# Shaping a minibinder against ribosomal protein bS6

The target is small ribosomal subunit protein bS6 from an Omnitrophica bacterium: MPAYEAMIIFRPGLGEEEQKARVSEVENILKENQAALQSSQVFGKRRLAYEINKYKEGLYYLINFSASGGAAVSRLKAACNINENVLRVLVVKKEAKSG

The starting binder is a helical protein of 86 residues: SEVEERKALLRRFTNEIKRNVKNAPDGELDALFDELDGVAQFMPPKVRRRVRRIVKKAKKAGLSAKEARKVMNKIIKIYLKFLNAQ

Modelled complex:
Amino acid sequence: MPAYEAMIIFRPGLGEEEQKARVSEVENILKENQAALQSSQVFGKRRLAYEINKYKEGLYYLINFSASGGAAVSRLKAACNINENVLRVLVVKKEAKSG
Amino acid sequence: SEVEERKALLRRFTNEIKRNVKNAPDGELDALFDELDGVAQFMPPKVRRRVRRIVKKAKKAGLSAKEARKVMNKIIKIYLKFLNAQ
């Protein structure tokens, strides 16, 4: 089953409970689309390379998952694109794991 | 530093795409262009505009698989030049 990694930048200023909710939303989208989660890690706030929507920082979140077909990736990107708490999303396919 | 951490993350993602451009079947090339467009959104405006223009032209042109891989490798080179700069 192909592996993917997504990098998501959330707006800064999310409280701890809001961060957990936003992460859970991402995890649920993947699970609902037959993806298997491999890791889910909030990195923390970091400066952005350039200002996005007047923010100079963003909350970086990395998630690794595996999925067959493209539905999980498409649904994740679509959800992130309409989510006002998400500043950026990037999903890349990773090298397939043996076994 | 935060700048180097961010660049290291983007290098890792860009290198995954580079490997895939080399190895992916022809039917997956459109997805790779989308991934490269995604990386552009993390770049400074000047780099982003240059790459987005290249991607838009390539998609309109209806390139062969060989031509598409060549364009994608050009984009990857642009990204890595920026990401490896000090």

The site is a β-sheet face and its adjoining loops. Target Met7, Ile9, Leu62, Leu90 and Val92 offer a nonpolar surface, bordered by Arg46 to Tyr50 and by Lys93 to Glu95. The binder's first two helices make most of the contact.

Every structure and outcome here is computed: a model's assessment of the interface settles each comparison, with no experiment behind it. Each step changes binder residues in the current lead, the best design so far, beginning with the starting binder.

## 1. What happens with Glu2Asp and Glu16Phe?

Predicted affinity falls sharply, and the pair is dropped. In the lead's first helix, Glu2 hydrogen bonds to the backbone of target Arg47, and Glu16 to that of target Glu95. Phenylalanine cannot form such a bond, but the variant has no reliable placement on the target, and neither change can be blamed alone.

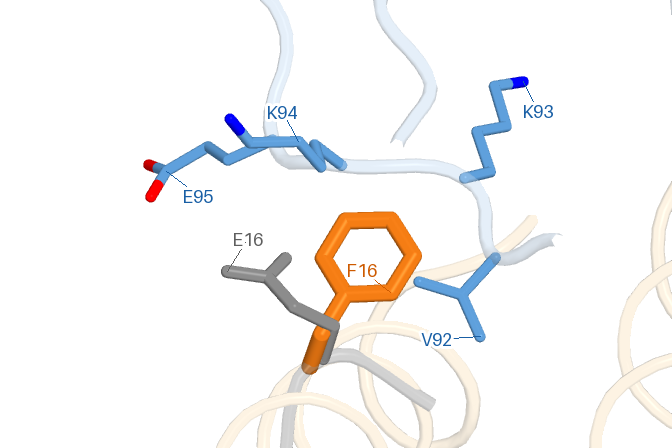
Glu16Phe overlaid on the earlier design's pose near target Val92 to Glu95, with the old side chain gray, the new one orange and target residues blue. In every panel, a dashed line is a polar contact in that particular model; the text follows the consensus of the predictions, so the two can differ.

## 2. How do Ile17Leu and Asn20Glu fare?

The calculation strongly disfavors them. Both sit in helix 1, where Ile17 rests on target Val92 and Asn20 hydrogen bonds to the target Lys93 backbone. Leucine branches differently, and glutamate is longer and cannot donate a hydrogen bond. Either could spoil the fit, but the variant's position is too uncertain to tell.

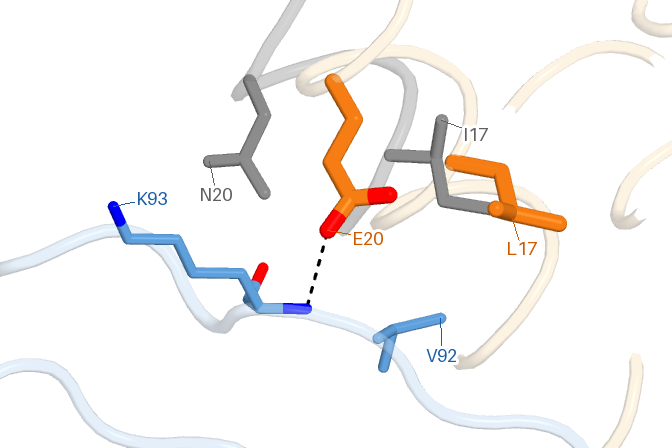
Ile17Leu and Asn20Glu beside target Val92 and Lys93.

## 3. What do Arg12Tyr and Gln41Arg do?

They bring a large fall in predicted affinity. In helix 1, Arg12's salt bridge to target Glu5 becomes a hydrogen bond from tyrosine. In helix 2, Arg41 keeps the backbone hydrogen bonds to target Tyr50 and Arg88 but sets its positive charge against Arg88. Lost attraction and added repulsion may both contribute.

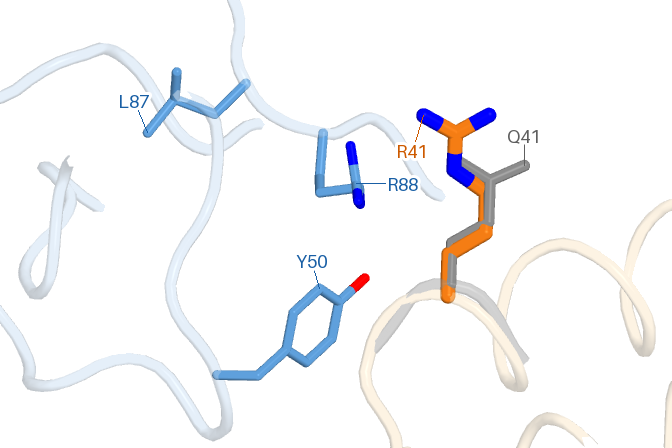
Gln41Arg with target Tyr50, Leu87 and Arg88.

## 4. What is the effect of Leu9Lys?

This change is heavily disfavored by the calculation, which finds no dependable binding arrangement. Leu9, in helix 1, nestles against target Met7, Phe43 and Leu62. Burying a charge among these nonpolar side chains is probably costly, so leucine stays.

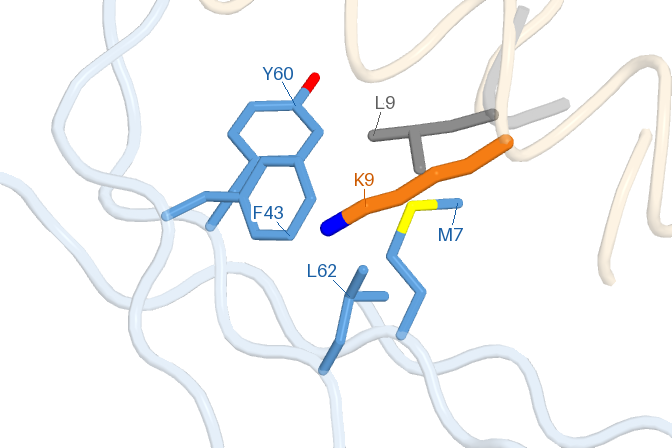
Leu9Lys overlaid on the earlier design's pose with target Met7, Phe43, Tyr60 and Leu62.

## 5. How do Arg6Thr and Thr14Ile compare with the lead?

Predicted affinity rises, and both changes enter the current lead. In helix 1, Arg6 lies against target Ala49 and Tyr60. The shorter threonine touches target Arg46 and Tyr60 and hydrogen bonds to the Arg47 backbone, while binder Leu9 also reaches Tyr60. A small, neutral residue may suit this arginine-rich edge. Position 14 makes no lasting target contact either way, though an indirect contribution remains possible.

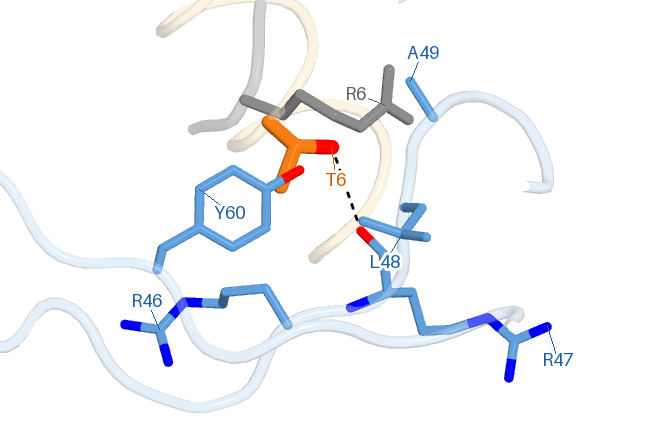
Arg6Thr with target Arg46 to Ala49 and Tyr60.

## 6. What follows from Glu5Leu and Leu10Gln?

The calculation disfavors this helix 1 pair by a wide margin. Binder Glu5 forms a salt bridge with target Arg46, which leucine only brushes. Leu10 grazes target Met7 and Leu90, and the polar glutamine grazes Met7 and Tyr60. The lost bridge is a plausible cause, though its effect is not isolated.

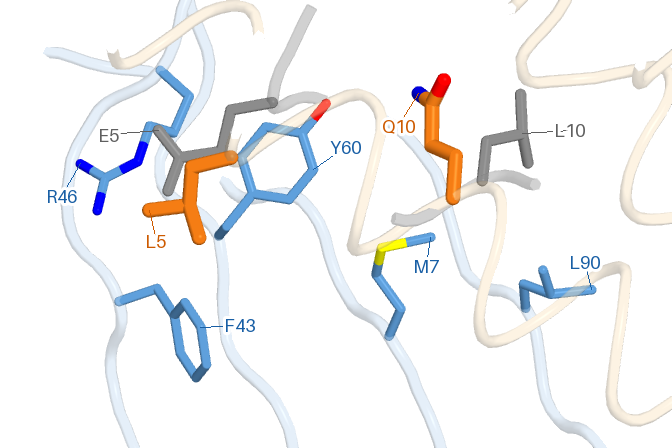
Glu5Leu and Leu10Gln with target Met7, Phe43, Arg46, Tyr60 and Leu90.

## 7. What does Glu35Arg do?

Predicted affinity falls steeply. From helix 2, Glu35 leans on target Val92 and hydrogen bonds to the Lys93 backbone. Arginine loses both interactions and only skims that strand and target Tyr4. A carboxylate can accept a hydrogen bond from a backbone NH and arginine's side chain cannot, which likely explains the loss.

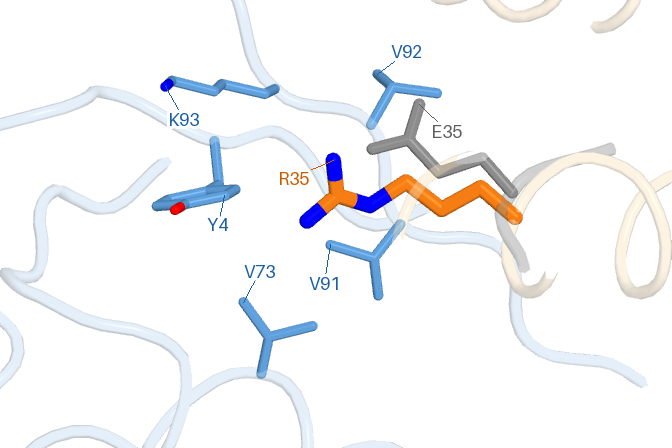
Glu35Arg with target Tyr4, Val73 and Val91 to Lys93.

## 8. How do Glu2Asp and Tyr79Phe fare?

The pair is favored by the calculation and carried forward. Asp2 preserves glutamate's charge, its contact with target Arg46 and Arg47, and its hydrogen bond to the Arg47 backbone. Position 79, in helix 4, has no persistent target contact before or after. The contacts do not explain the gain. Since Asp2 is acceptable here, Glu16Phe becomes the likelier culprit in step 1.

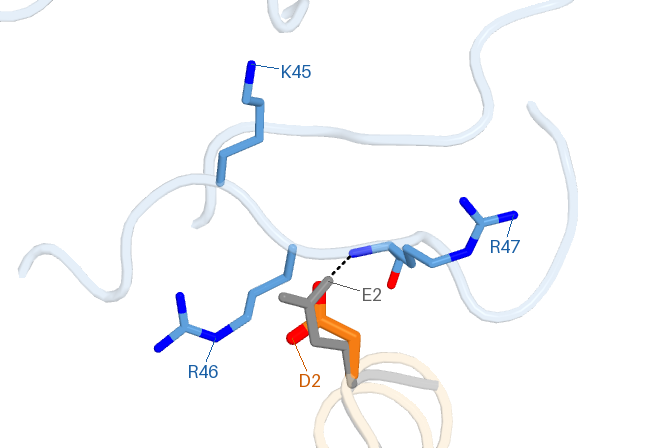
Glu2Asp beside target Lys45, Arg46 and Arg47.

## 9. What happens with Leu9Phe and Glu16Ala?

Predicted affinity falls, and the lead is unchanged. Phe9 meets the same target residues as leucine: Met7, Phe43, Tyr60 and Leu62. Ala16 gives up glutamate's packing on target Val92 and Lys94 and its hydrogen bond to the Glu95 backbone. That looks like the clearer loss, although the larger ring at position 9 could also matter.

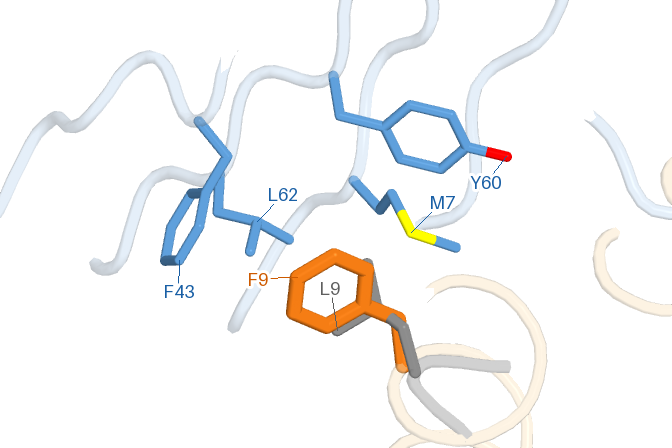
Leu9Phe with target Met7, Phe43, Tyr60 and Leu62.

## 10. What is the effect of Pro44Val?

Predicted affinity stays about level, and proline is kept. Both residues touch target Tyr50 from the loop after helix 2. A small nonpolar side chain seems sufficient here, with no evident need for proline's rigidity.

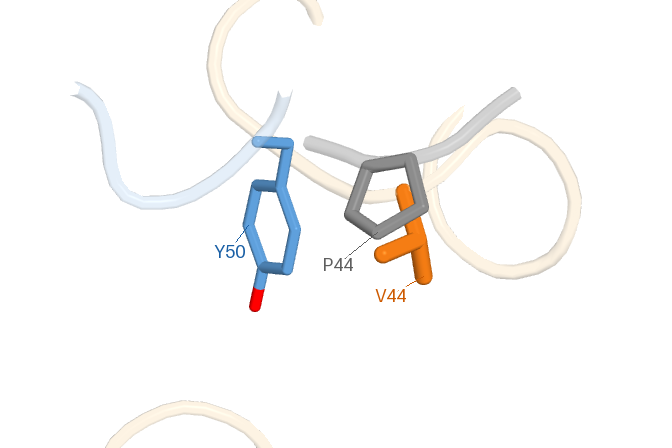
Pro44Val beside target Tyr50.

## 11. How does Gly38Val compare with the lead?

It is disfavored by the calculation. Gly38, in helix 2, lies at the margin of target Leu90, and valine packs against that residue. However, binder Glu16 and Asn23 lose their hydrogen bonds to target Glu95, and Glu16 leaves target Lys94. The added bulk may shift the binder, buying a local contact at the expense of distant ones.

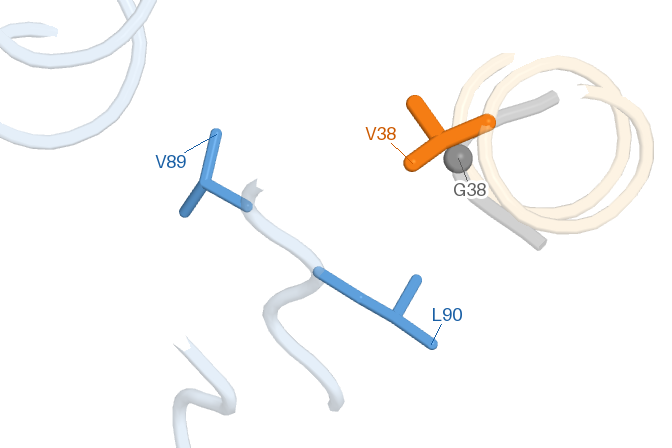
Gly38Val beside target Val89 and Leu90.

## 12. What follows from Phe13Glu?

Predicted affinity is essentially unchanged, and phenylalanine remains. From helix 1, its ring spans target Glu5, Ala6, Met7, Leu62, Leu90 and Val92. Glutamate keeps the packing on Leu90 and Val92 and brings a like charge near target Glu5. The contacts do not account for this tolerance, a reminder that a well-surrounded residue can still be replaceable in a prediction.

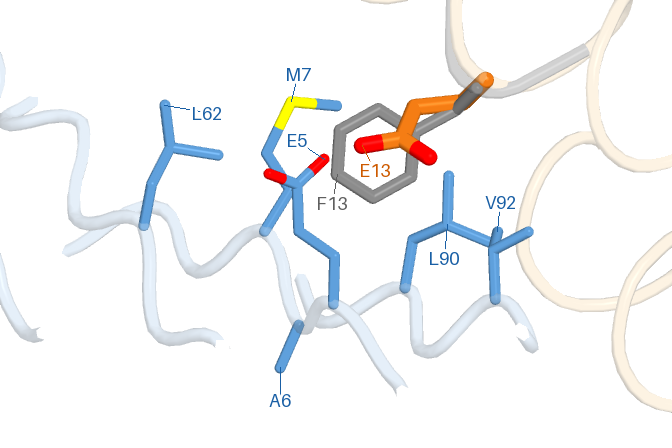
Phe13Glu with target Glu5, Ala6, Met7, Leu62, Leu90 and Val92.

## 13. What do Glu16Gln and Phe42Ala do?

Together they lower predicted affinity. Gln16 still lies against target Val92 and Lys94 but loses the hydrogen bond to the Glu95 backbone. In helix 2, Phe42 covers target Met7, Ile9 and Arg88 to Leu90, a patch that alanine scarcely reaches. Either the missing bond or the missing nonpolar cover could be responsible.

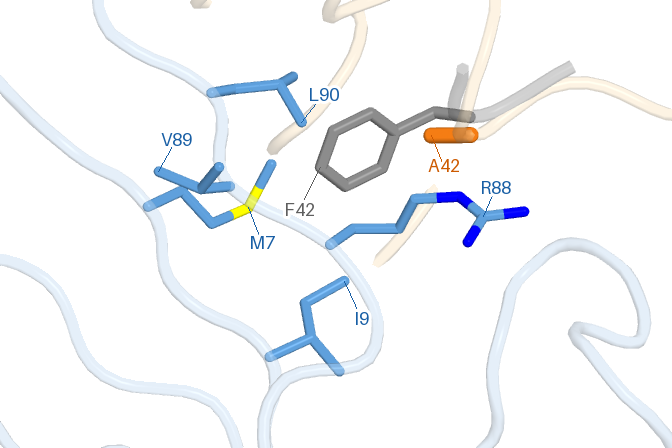
Phe42Ala with target Met7, Ile9 and Arg88 to Leu90.

## 14. How does Thr6Ala fare?

The calculation favors it, making this variant the current lead. Alanine gives up threonine's contacts, including the hydrogen bond to the target Arg47 backbone, and settles against target Leu48 and Ala49. Binder Lys7 and Met43 gain contact with target Tyr50. A smaller side chain probably lets helix 1 fit this loop better, consistent with step 5, and alanine also suits a helix better than threonine.

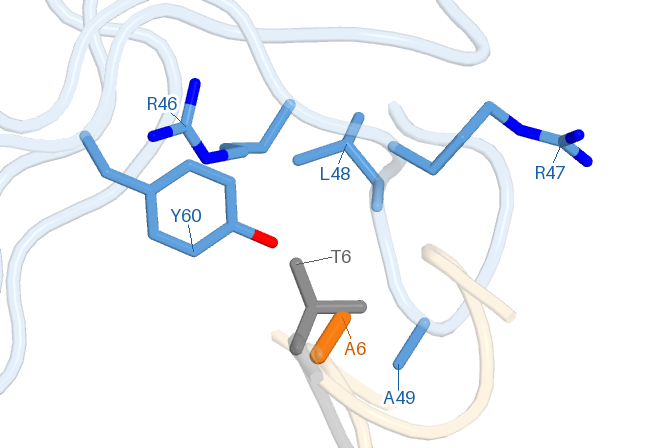
Thr6Ala with target Arg46 to Ala49 and Tyr60.

## 15. What happens with Leu10Phe?

A large fall in predicted affinity follows. Leucine only brushes target Met7 and Leu90, while phenylalanine presses on Met7. Meanwhile binder Ala6 loses target Leu48 and Ala49, and binder Lys7 also loses Ala49. The ring may push helix 1 away from the loop. Given step 6 as well, leucine's particular size and nonpolar character may both matter.

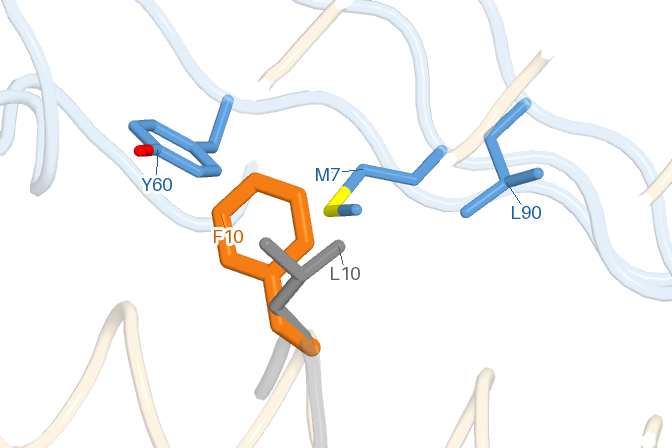
Leu10Phe with target Met7, Tyr60 and Leu90.

## 16. What is the effect of Arg48Glu and Lys70Arg?

The calculation is largely indifferent, and neither is adopted. Binder Arg48, in helix 3, sits near the like charge of target Arg88. Glutamate removes that pairing but forms no stable contact of its own. Position 70, in helix 4, engages the target in neither form. The repulsion apparently costs little.

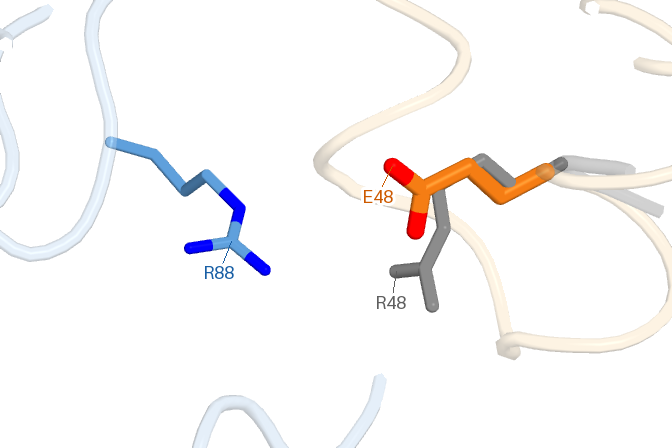
Arg48Glu and target Arg88.

## 17. How do Leu83Ile and Gln86Met compare with the lead?

Predicted affinity falls. In helix 4, Leu83 rests on target Tyr50, a contact isoleucine loses. The terminal Met86 reaches target Ala49 and Tyr50, where glutamine had no regular contact, but binder Ala6 and Lys7 lose their hold on Ala49. Methionine may compete with helix 1 for this loop, though the two changes cannot be separated.

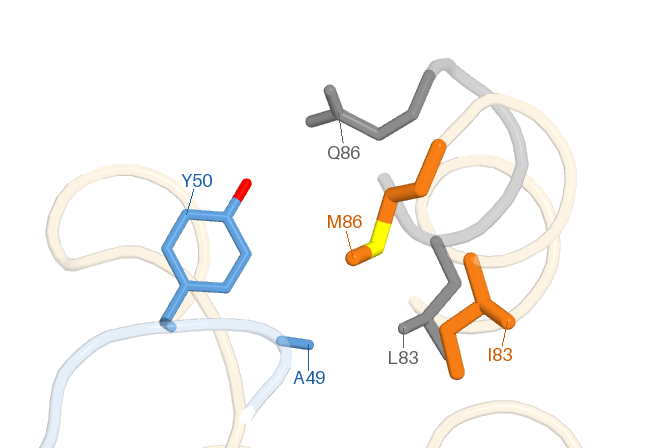
Leu83Ile and Gln86Met beside target Ala49 and Tyr50.

## 18. What follows from Val39Trp and Phe82Ile?

The pair is strongly disfavored by the calculation. In helix 2, Val39 touches target Leu90. Tryptophan extends to target Val92 as well, and binder Glu35 loses its packing there. In helix 4, Ile82 keeps phenylalanine's contact with target Tyr50 and adds a backbone hydrogen bond to it. Crowding by tryptophan is a reasonable but unproven explanation.

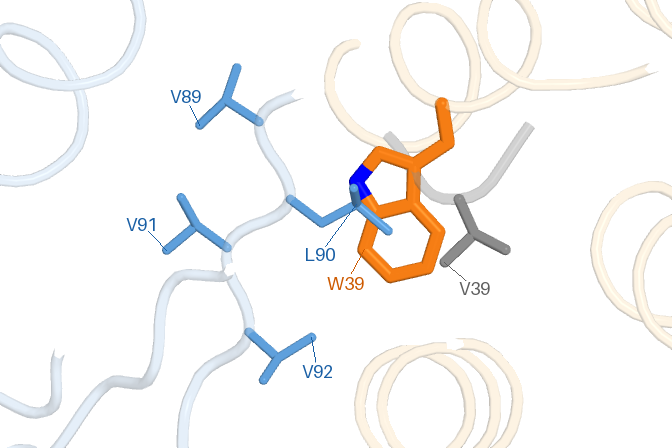
Val39Trp with target Val89 to Val92.

## 19. What do Glu35Leu and Phe82Tyr do?

Predicted affinity falls a long way. Leu35 packs on target Leu90 and Val92 but, like arginine in step 7, loses the hydrogen bond to the Lys93 backbone. Tyr82 only grazes target Tyr50, against which phenylalanine packs, and binder Ala6 and Lys7 slip off that loop's Ala49. Both changes may hurt, but the repeated loss at position 35 suggests that extra nonpolar contact cannot replace glutamate's bond.

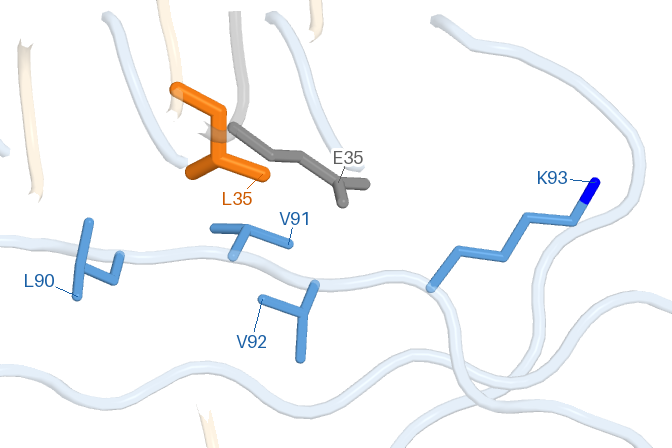
Glu35Leu with target Leu90 to Lys93.

## What this target wants from a binder

The best design is the lead from step 14, which carries Glu2Asp, Arg6Ala, Thr14Ile and Tyr79Phe. Its interface is modelled with confidence, and its predicted affinity is far above that of the starting binder.

Its sequence is: SDVEEAKALLRRFINEIKRNVKNAPDGELDALFDELDGVAQFMPPKVRRRVRRIVKKAKKAGLSAKEARKVMNKIIKIFLKFLNAQ

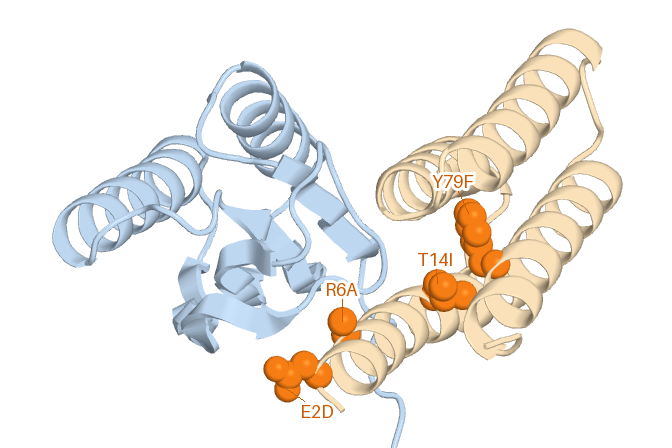
The final complex, with the target pale blue, the binder pale orange and side chains that differ from the start as orange spheres.

Over the target's sheet, the predictions favor fitted nonpolar side chains: binder Leu9 and Leu10 near target Met7, Val39 on Leu90, and Phe42 across the patch between them. Binder Phe13 also covers the sheet, yet tolerates glutamate. At the target's Leu48 to Tyr50 loop they favor a small alanine at binder position 6, with binder Phe82, Leu83 and a small nonpolar residue at 44 against Tyr50.

Along the polar rim, they favor keeping binder Glu35, which bonds to the target Lys93 backbone. Binder Glu16 and Asn20, which also bond to the target's backbone, and the acid and base at binder positions 5 and 12 appear worth keeping too, though each is tested only alongside another change.

The predictions argue against a positive charge at binder positions 9 and 35, and against extra bulk at 10, 38 and probably 39. A new contact is a poor trade when it displaces the binder from the target's loops.